# Mutating a minibinder against a MarR family regulator

The starting design is a helical minibinder of 63 residues, modelled against a MarR family DNA-binding transcriptional regulator from Humidesulfovibrio mexicanus. Every structure and binding outcome here is computed, not measured.

Target sequence: MKDNMPMAEALHRFVAAFSLQNLAKWDARLDGLAALDVGIIHHSSRTPGITVGEVRRILDIPNSTLSSAVNRLERRGLVRRVINAEDRRSYGLVVTEKGLAVEEAHRALDQRLAELCCQALPDEKQRALFMRTLERVARELKQG

Starting binder: MKKLRRDFRKAKRIAKKDPEAGITYFWNAAYRAKKKYGPDSKETKAYAKAFQKVARFAYRLMQ

The two are predicted to dock like this:
Amino acid sequence: MKDNMPMAEALHRFVAAFSLQNLAKWDARLDGLAALDVGIIHHSSRTPGITVGEVRRILDIPNSTLSSAVNRLERRGLVRRVINAEDRRSYGLVVTEKGLAVEEAHRALDQRLAELCCQALPDEKQRALFMRTLERVARELKQG
Amino acid sequence: MKKLRRDFRKAKRIAKKDPEAGITYFWNAAYRAKKKYGPDSKETKAYAKAFQKVARFAYRLMQ
Repeated sequence: MKDNMPMAEALHRFVAAFSLQNLAKWDARLDGLAALDVGIIHHSSRTPGITVGEVRRILDIPNSTLSSAVNRLERRGLVRRVINAEDRRSYGLVVTEKGLAVEEAHRALDQRLAELCCQALPDEKQRALFMRTLERVARELKQG
Repeated sequence: MKKLRRDFRKAKRIAKKDPEAGITYFWNAAYRAKKKYGPDSKETKAYAKAFQKVARFAYRLMQ
């Protein structure tokens, strides 16, 4: 049976290269933001009409963690809470113009990562296999 | 005409008086579309795209 430690080591190096504790390295507009903050902005900008509860479920985090992050982002002027007229016990999130600049920086980072992957995998069959593998692993991780 | 165009025009009219109220109005329109048509529907995606235009319009009024 083959030891999968080389795969585990490769995955650790891949994650570490993202510099998740210093996103400003990639774009100044990400300065002071954690990966969680970028995730909240991403889902809120892509899905207008999204509630805080929906964002919490997507990110799979505790209520208090999300509430703290939303408070921080609102203080920085990156998001704003909105009243949900259909259900006053929930509220929505709107990304501000400053927050949209963060999403643009995030999108640019995603595009750079995709370019690096395509450069590393010039064969279309290799790219397709890689993408399917990533999607499969991600799906398995979400299901637990 | 489509309800999306009516919601869009109304949101911009509201935003001229109170930009945040215009944004809130259209957020709720998008929420209603998502509930009615589902999160992956063409209608919901169209509201999402239009929301970016409403938000930019409103934010320019705040400057």

The binder's second helix lies across the target's P48–T51 loop and the strands carrying V82 and V94, with salt bridges to target R80, E86 and E54. Its third helix runs from target P48 toward E97.

Each trial mutates the current lead, the best design so far, which is initially the starting design.

## Trial 1: A30G and Q52V

Binder A30, in helix 2, packs against target P48, while Q52, in helix 3, grazes target S45. What happens with glycine and valine in their places?

Prediction: The pair is predicted to bind more weakly and is dropped. G30 only brushes target P48 and G49, and V52 still grazes S45. Lost packing may be responsible, though this trial cannot separate the mutations.

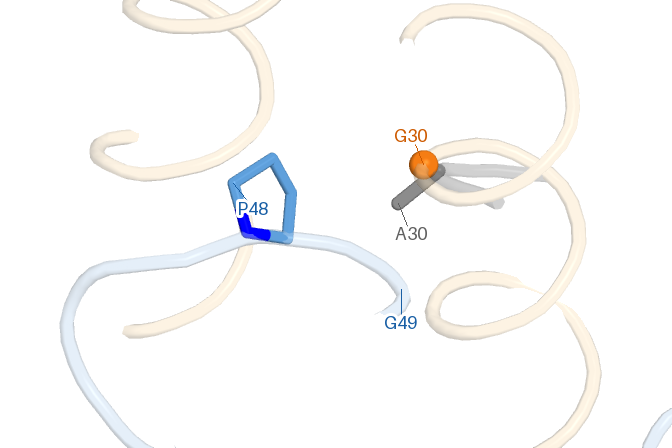
A30G near target P48 and G49, with the old side chain gray, the new one orange and target residues blue. Here and below, any dashes link polar atoms that lie close in one sampled model; the text counts only contacts that most of the models share.

## Trial 2: A55K

Binder A55, in helix 3, has no steady target contact. How does a long, positive lysine fare there?

Prediction: Modelled binding is about the same, so alanine stays. K55 hydrogen-bonds to the backbone of target V95, a gain perhaps offset by immobilizing a flexible side chain.

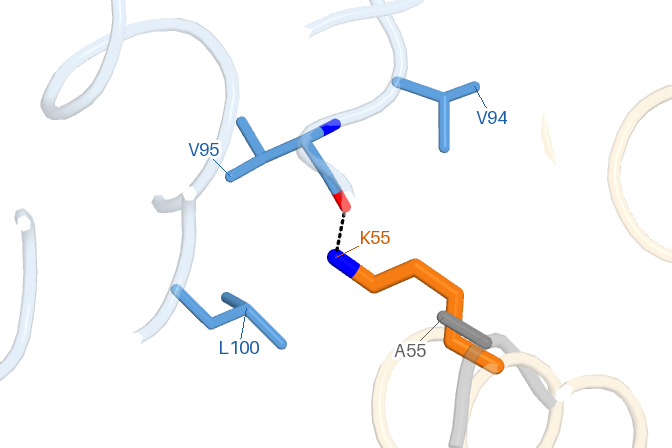
A55K with target V94, V95 and L100.

## Trial 3: W27M

Binder W27, in helix 2, packs against target G49, I50, T51, V82, N84, G92 and V94, and hydrogen-bonds to the I50 and L93 backbones. What does methionine do here?

Prediction: It is expected to bind more weakly and is discarded. The binder adopts a different pose, with M27 on target V82 and I83. A thin, flexible chain probably cannot replace the broad ring between loop and strands.

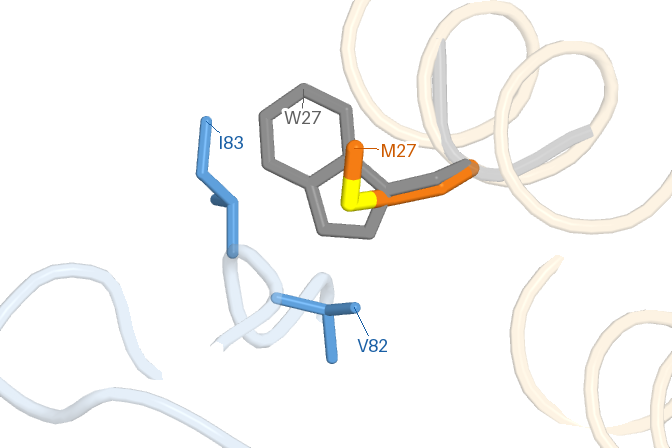
W27M with target V82 and I83, the old binder laid onto the new pose.

## Trial 4: N28R and F51L

Binder N28, in helix 2, hydrogen-bonds to the backbones of target I83 and A85. F51, in helix 3, packs against target P48 and V94. What follows from arginine and leucine?

Prediction: This variant is predicted to bind far more weakly and is set aside. No reliable pose emerges, so its contacts are unknown and neither mutation can be singled out.

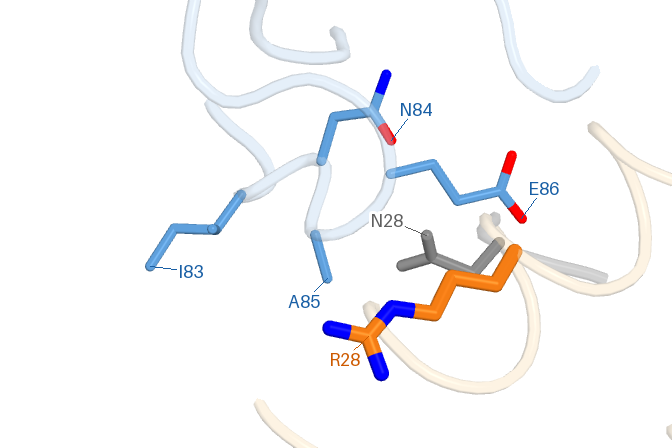
N28R with target I83, N84, A85 and E86.

## Trial 5: I23F and Y31Q

In helix 2, binder I23 rests on target V94, and Y31 on target G49, T51, N84 and E86. How do phenylalanine and glutamine compare?

Prediction: Together they are predicted to bind much more weakly, and neither is kept. The model finds no convincing placement. Crowding at 23 or lost hydrophobic packing at 31 could be the cause.

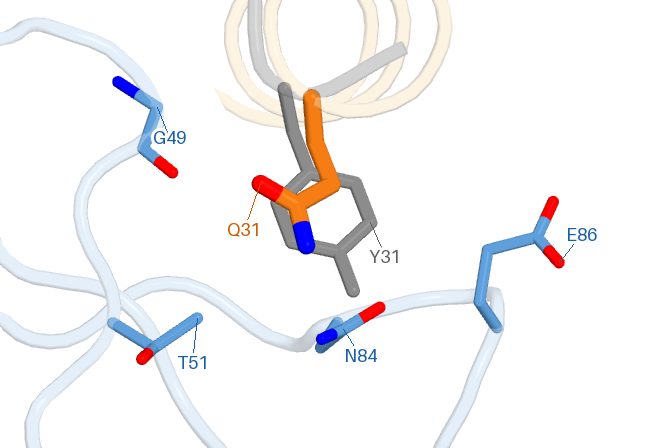
Y31Q with target G49, T51, N84 and E86.

## Trial 6: F51Y

Binder F51 sits against target P48 and V94. What does adding a hydroxyl do?

Prediction: Computed binding is essentially unchanged, and F51 remains. Y51 keeps target P48 and trades V94 for V95, hydrogen-bonding to its backbone. Either aromatic ring seems to suit the site.

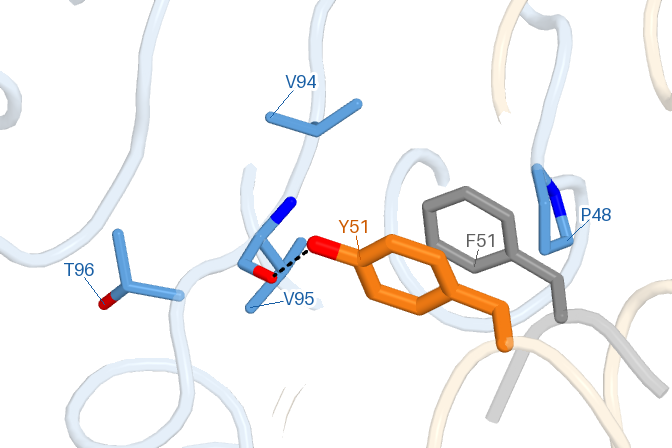
F51Y with target P48, V94, V95 and T96.

## Trial 7: F51L

What if binder F51, spanning target P48 and V94, becomes leucine with nothing else changed?

Prediction: The mutant is predicted to bind more weakly, so the current lead stands. L51 loses target V94 and only skims P48 and G49, suggesting that leucine is too short. The larger drop in trial 4 implies that N28R added harm there.

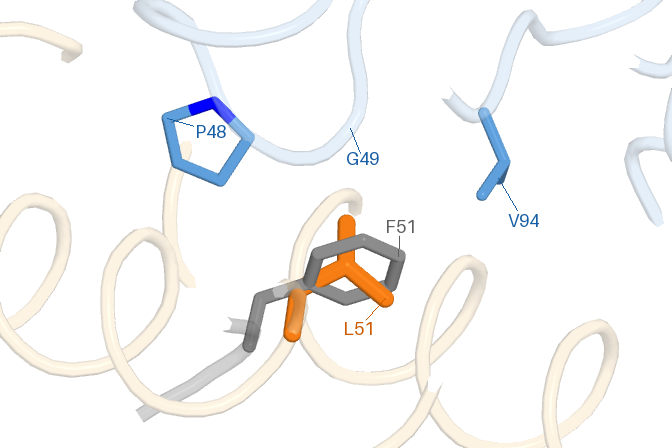
F51L with target P48, G49 and V94.

## Trial 8: Y59D

Binder Y59, in helix 3, packs against target T96 and E97 and hydrogen-bonds to the V95 backbone. What is the effect of aspartate?

Prediction: Y59D is expected to bind more weakly and is not retained. D59 forms a salt bridge with target R80 and a hydrogen bond to the E97 backbone, but sits near E97's negative charge. Binder E20 also stops packing on R80. Repulsion and lost packing plausibly outweigh the gains.

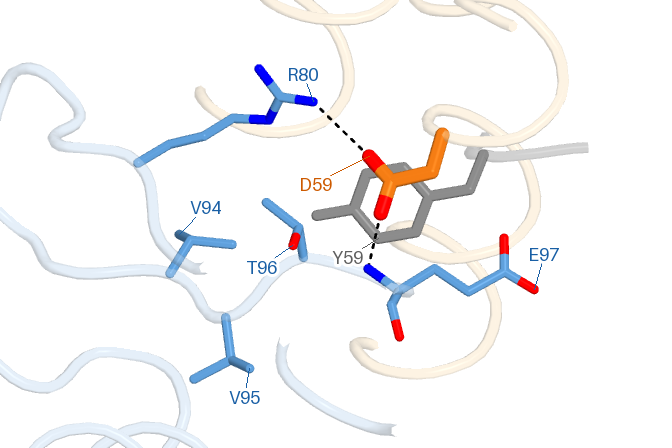
Y59D with target R80, V94, V95, T96 and E97.

## Trial 9: W27F

Binder W27 packs between the target's loop and strands, hydrogen-bonding to the I50 and L93 backbones. How does phenylalanine fare?

Prediction: It is predicted to bind more weakly, and tryptophan stays. F27 preserves most of the packing but loses target T51 and the hydrogen bonds. Its smaller ring, which lacks an NH, probably fits less completely.

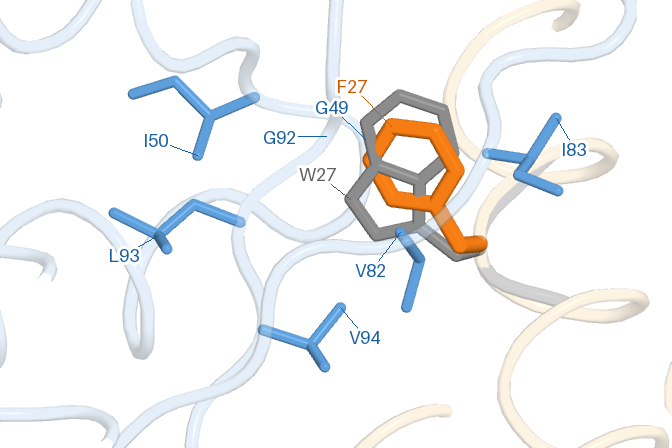
W27F with target G49, I50, V82, I83, G92, L93 and V94.

## Trial 10: Y37K

Binder Y37, in helix 2, makes no lasting contact with the target. What does lysine do there?

Prediction: Modelled binding hardly moves, and the mutation is not adopted. K37 has no steady contact either, which likely explains the indifference.

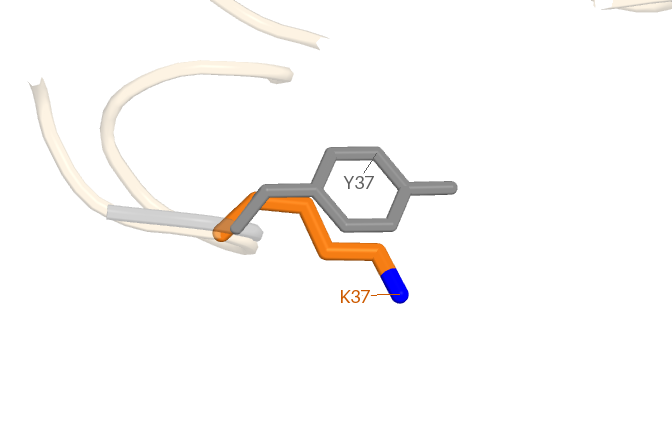
Y37K, with no target residue close enough to draw.

## Trial 11: A30G and Y31F

Binder A30 touches target P48, and Y31 lies on target G49, T51, N84 and E86. What if they lose a methyl and a hydroxyl, respectively?

Prediction: The combination is predicted to bind more weakly and is dropped. F31 keeps tyrosine's packing partners while G30 scarcely reaches the target loop, casting suspicion on the glycine.

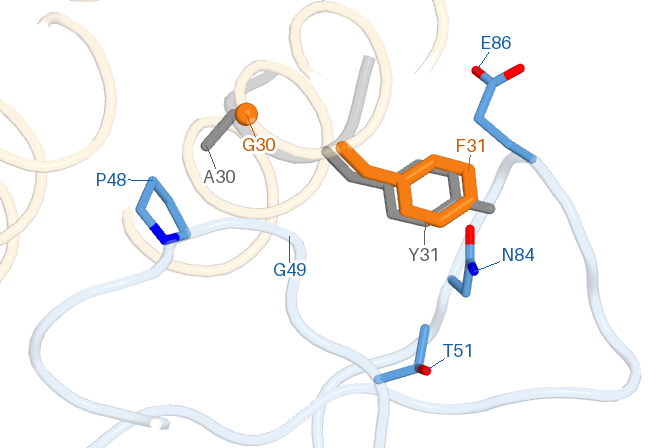
Y31F and A30G with target P48, G49, T51, N84 and E86.

## Trial 12: A30G

Binder A30 sets its methyl against target P48. What does glycine do on its own?

Prediction: Alone, it is also predicted to bind more weakly, so A30 stays. Packing on target P48 fades, although binder K34 gains a hydrogen bond to the target G49 backbone. Glycine may also destabilize the helix. This mutation could account for the losses in trials 1 and 11.

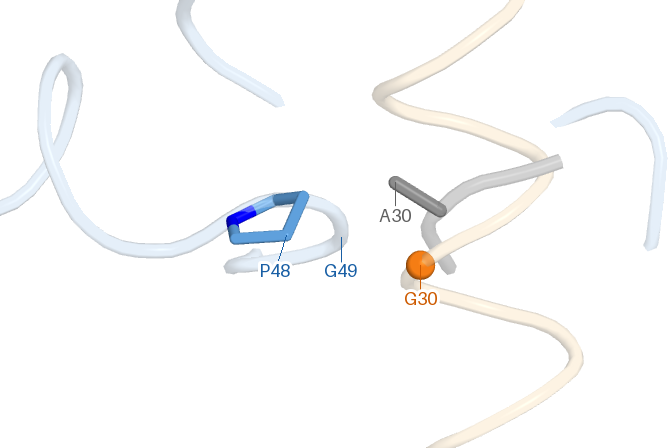
A30G with target P48 and G49.

## Trial 13: Y31L and Y59I

Binder Y31 covers target G49, T51, N84 and E86, while Y59 meets target T96, E97 and the V95 backbone. What happens when both become aliphatic?

Prediction: The pair is expected to bind more weakly and is discarded. L31 only grazes target N84. I59 keeps T96 and E97 but cannot hydrogen-bond through its side chain to V95. Binder W27 also slips off target I50 and V94, so the cost may be spread across the interface.

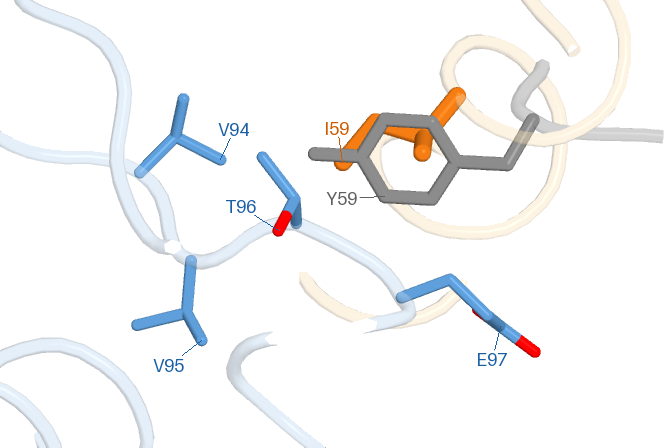
Y59I with target V94, V95, T96 and E97.

## Trial 14: Y31L

What if leucine replaces only binder Y31, which packs against target G49, T51, N84 and E86?

Prediction: This design is predicted to bind more tightly and becomes the current lead. L31 packs against target G49 and N84. Binder W27 trades target I50 and T51 for P48, binder T24 and N28 settle onto target V82 and A85, and binder R32 loses its salt bridge to target E86. The smaller side chain may let helix 2 seat better. The contrast with trial 13 implicates Y59I in that loss.

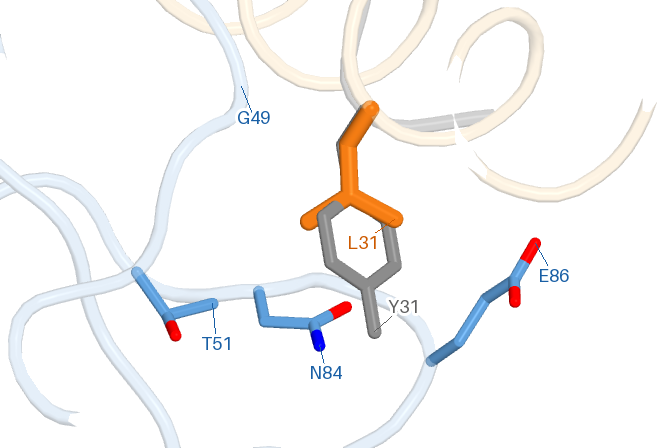
Y31L with target G49, T51, N84 and E86.

## Trial 15: Q52Y

In the current lead, binder Q52 lightly touches target S45, P48 and L100. How does tyrosine compare?

Prediction: It is predicted to bind far more weakly, and glutamine remains. Y52 packs against target R46 and L100, while binder L31 moves from target N84 to E86. These contacts do not explain so large a drop.

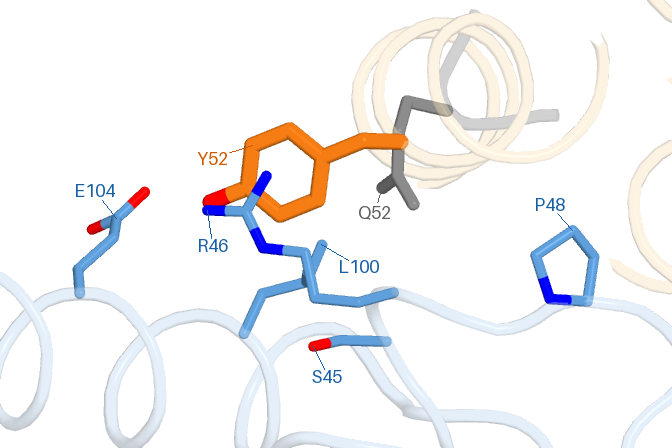
Q52Y with target S45, R46, P48, L100 and E104.

## Trial 16: W27L

Binder W27 now rests on target P48, G49, V82, N84, G92 and V94. What does leucine do in its place?

Prediction: W27L is expected to bind much more weakly and is rejected. No dependable pose is found. As with methionine and phenylalanine, the replacement is probably too small for this broad patch.

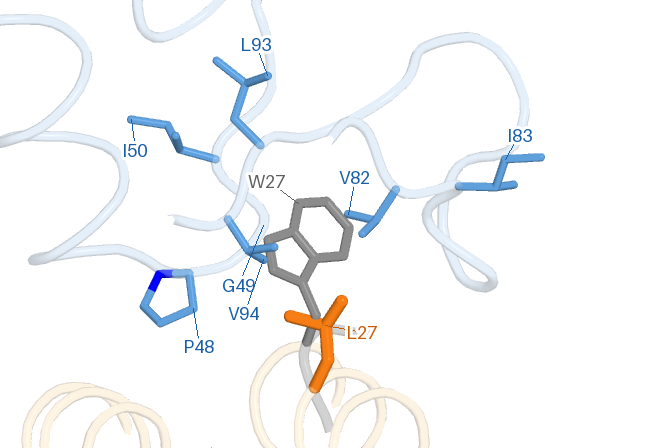
W27L with target P48, G49, I50, V82, I83, L93 and V94.

## Trial 17: A30Q

Binder A30 still packs against target P48. What follows from a longer, polar glutamine?

Prediction: The mutant is predicted to bind more weakly, leaving the current lead unchanged. The pose shifts and Q30 finds no steady partner. Binder W27 loses target P48, and binder I23 loses target V94. There seems to be room for a methyl but little more.

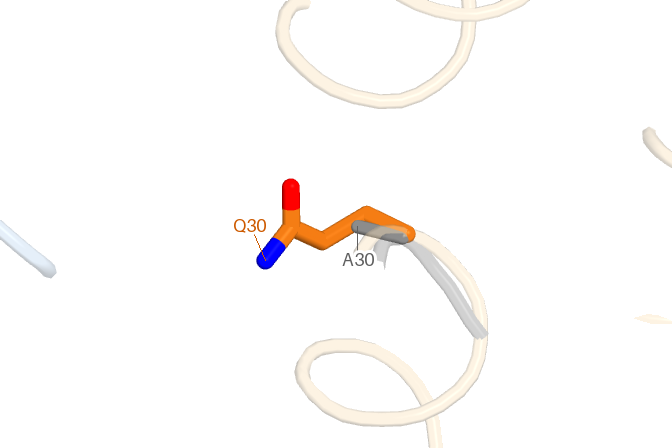
A30Q, with the old binder laid onto the new pose and no target residue close enough to draw.

## Trial 18: T44Y and Y59N

In helix 3, binder T44 has no steady target contact, while Y59 meets target T96, E97 and the V95 backbone. How do tyrosine at 44 and asparagine at 59 fare?

Prediction: The pair is predicted to bind more tightly, and both join the current lead. Y44 packs against target T47 and hydrogen-bonds to the P48 backbone. N59 retains only E97, without aspartate's repelling charge. The added grip on the loop may explain the gain, but neither mutation is tested alone.

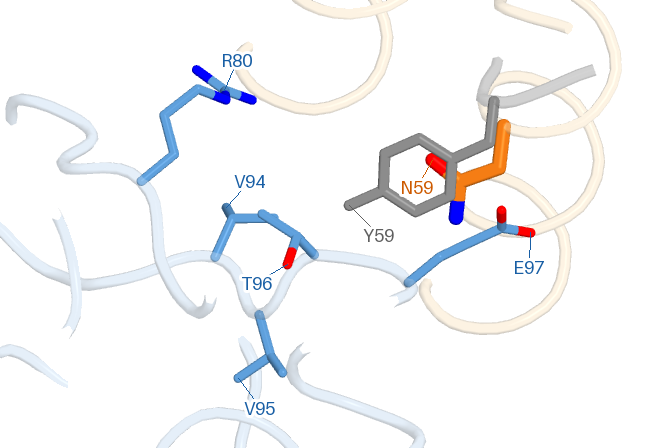
Y59N with target R80, V94, V95, T96 and E97.

## Trial 19: K34A

Binder K34, in helix 2, forms a salt bridge with target E54. What happens with alanine?

Prediction: K34A is predicted to bind far more weakly, so lysine stays. A34 has no steady target contact, suggesting that the charge pair secures this end of the helix.

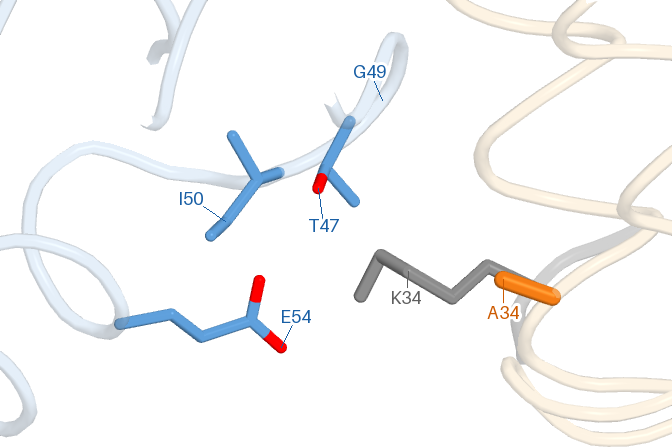
K34A with target T47, G49, I50 and E54.

## The resulting design

The overall best comes from trial 18 and carries Y31L, T44Y and Y59N. It is predicted to bind far more tightly than the starting design, with a confidently modelled interface.

Final binder: MKKLRRDFRKAKRIAKKDPEAGITYFWNAALRAKKKYGPDSKEYKAYAKAFQKVARFANRLMQ

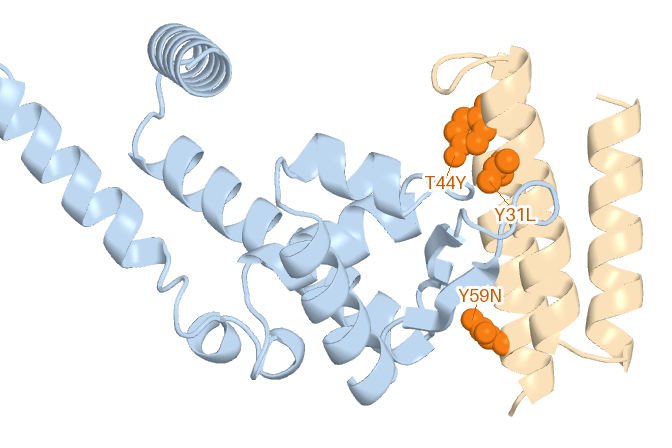
The whole final complex, with the target pale blue, the binder pale orange and the side chains that differ from the start as orange spheres.

## What this target wants from a binder

The predictions favor close packing around target P48, G49, V82 and V94. That means tryptophan at binder position 27, alanine at 30, leucine rather than tyrosine at 31, and an aromatic ring at 51. They also favor a positive lysine at 34, facing target E54.

Around this core, they support Y44 and N59 as a pair. Binder N28, hydrogen-bonded to the target I83 and A85 backbones, appears worth keeping on indirect evidence. Binder E20 retains its salt bridge to target R80, but its contribution is untested. Lysine at 55 or 37 makes little predicted difference.

The predictions argue against smaller residues at binder positions 27 and 51, glycine or glutamine at 30, alanine at 34, tyrosine at 52, and aspartate or isoleucine at 59. A new contact alone is a poor guide, since several mutations gain one without improving predicted binding.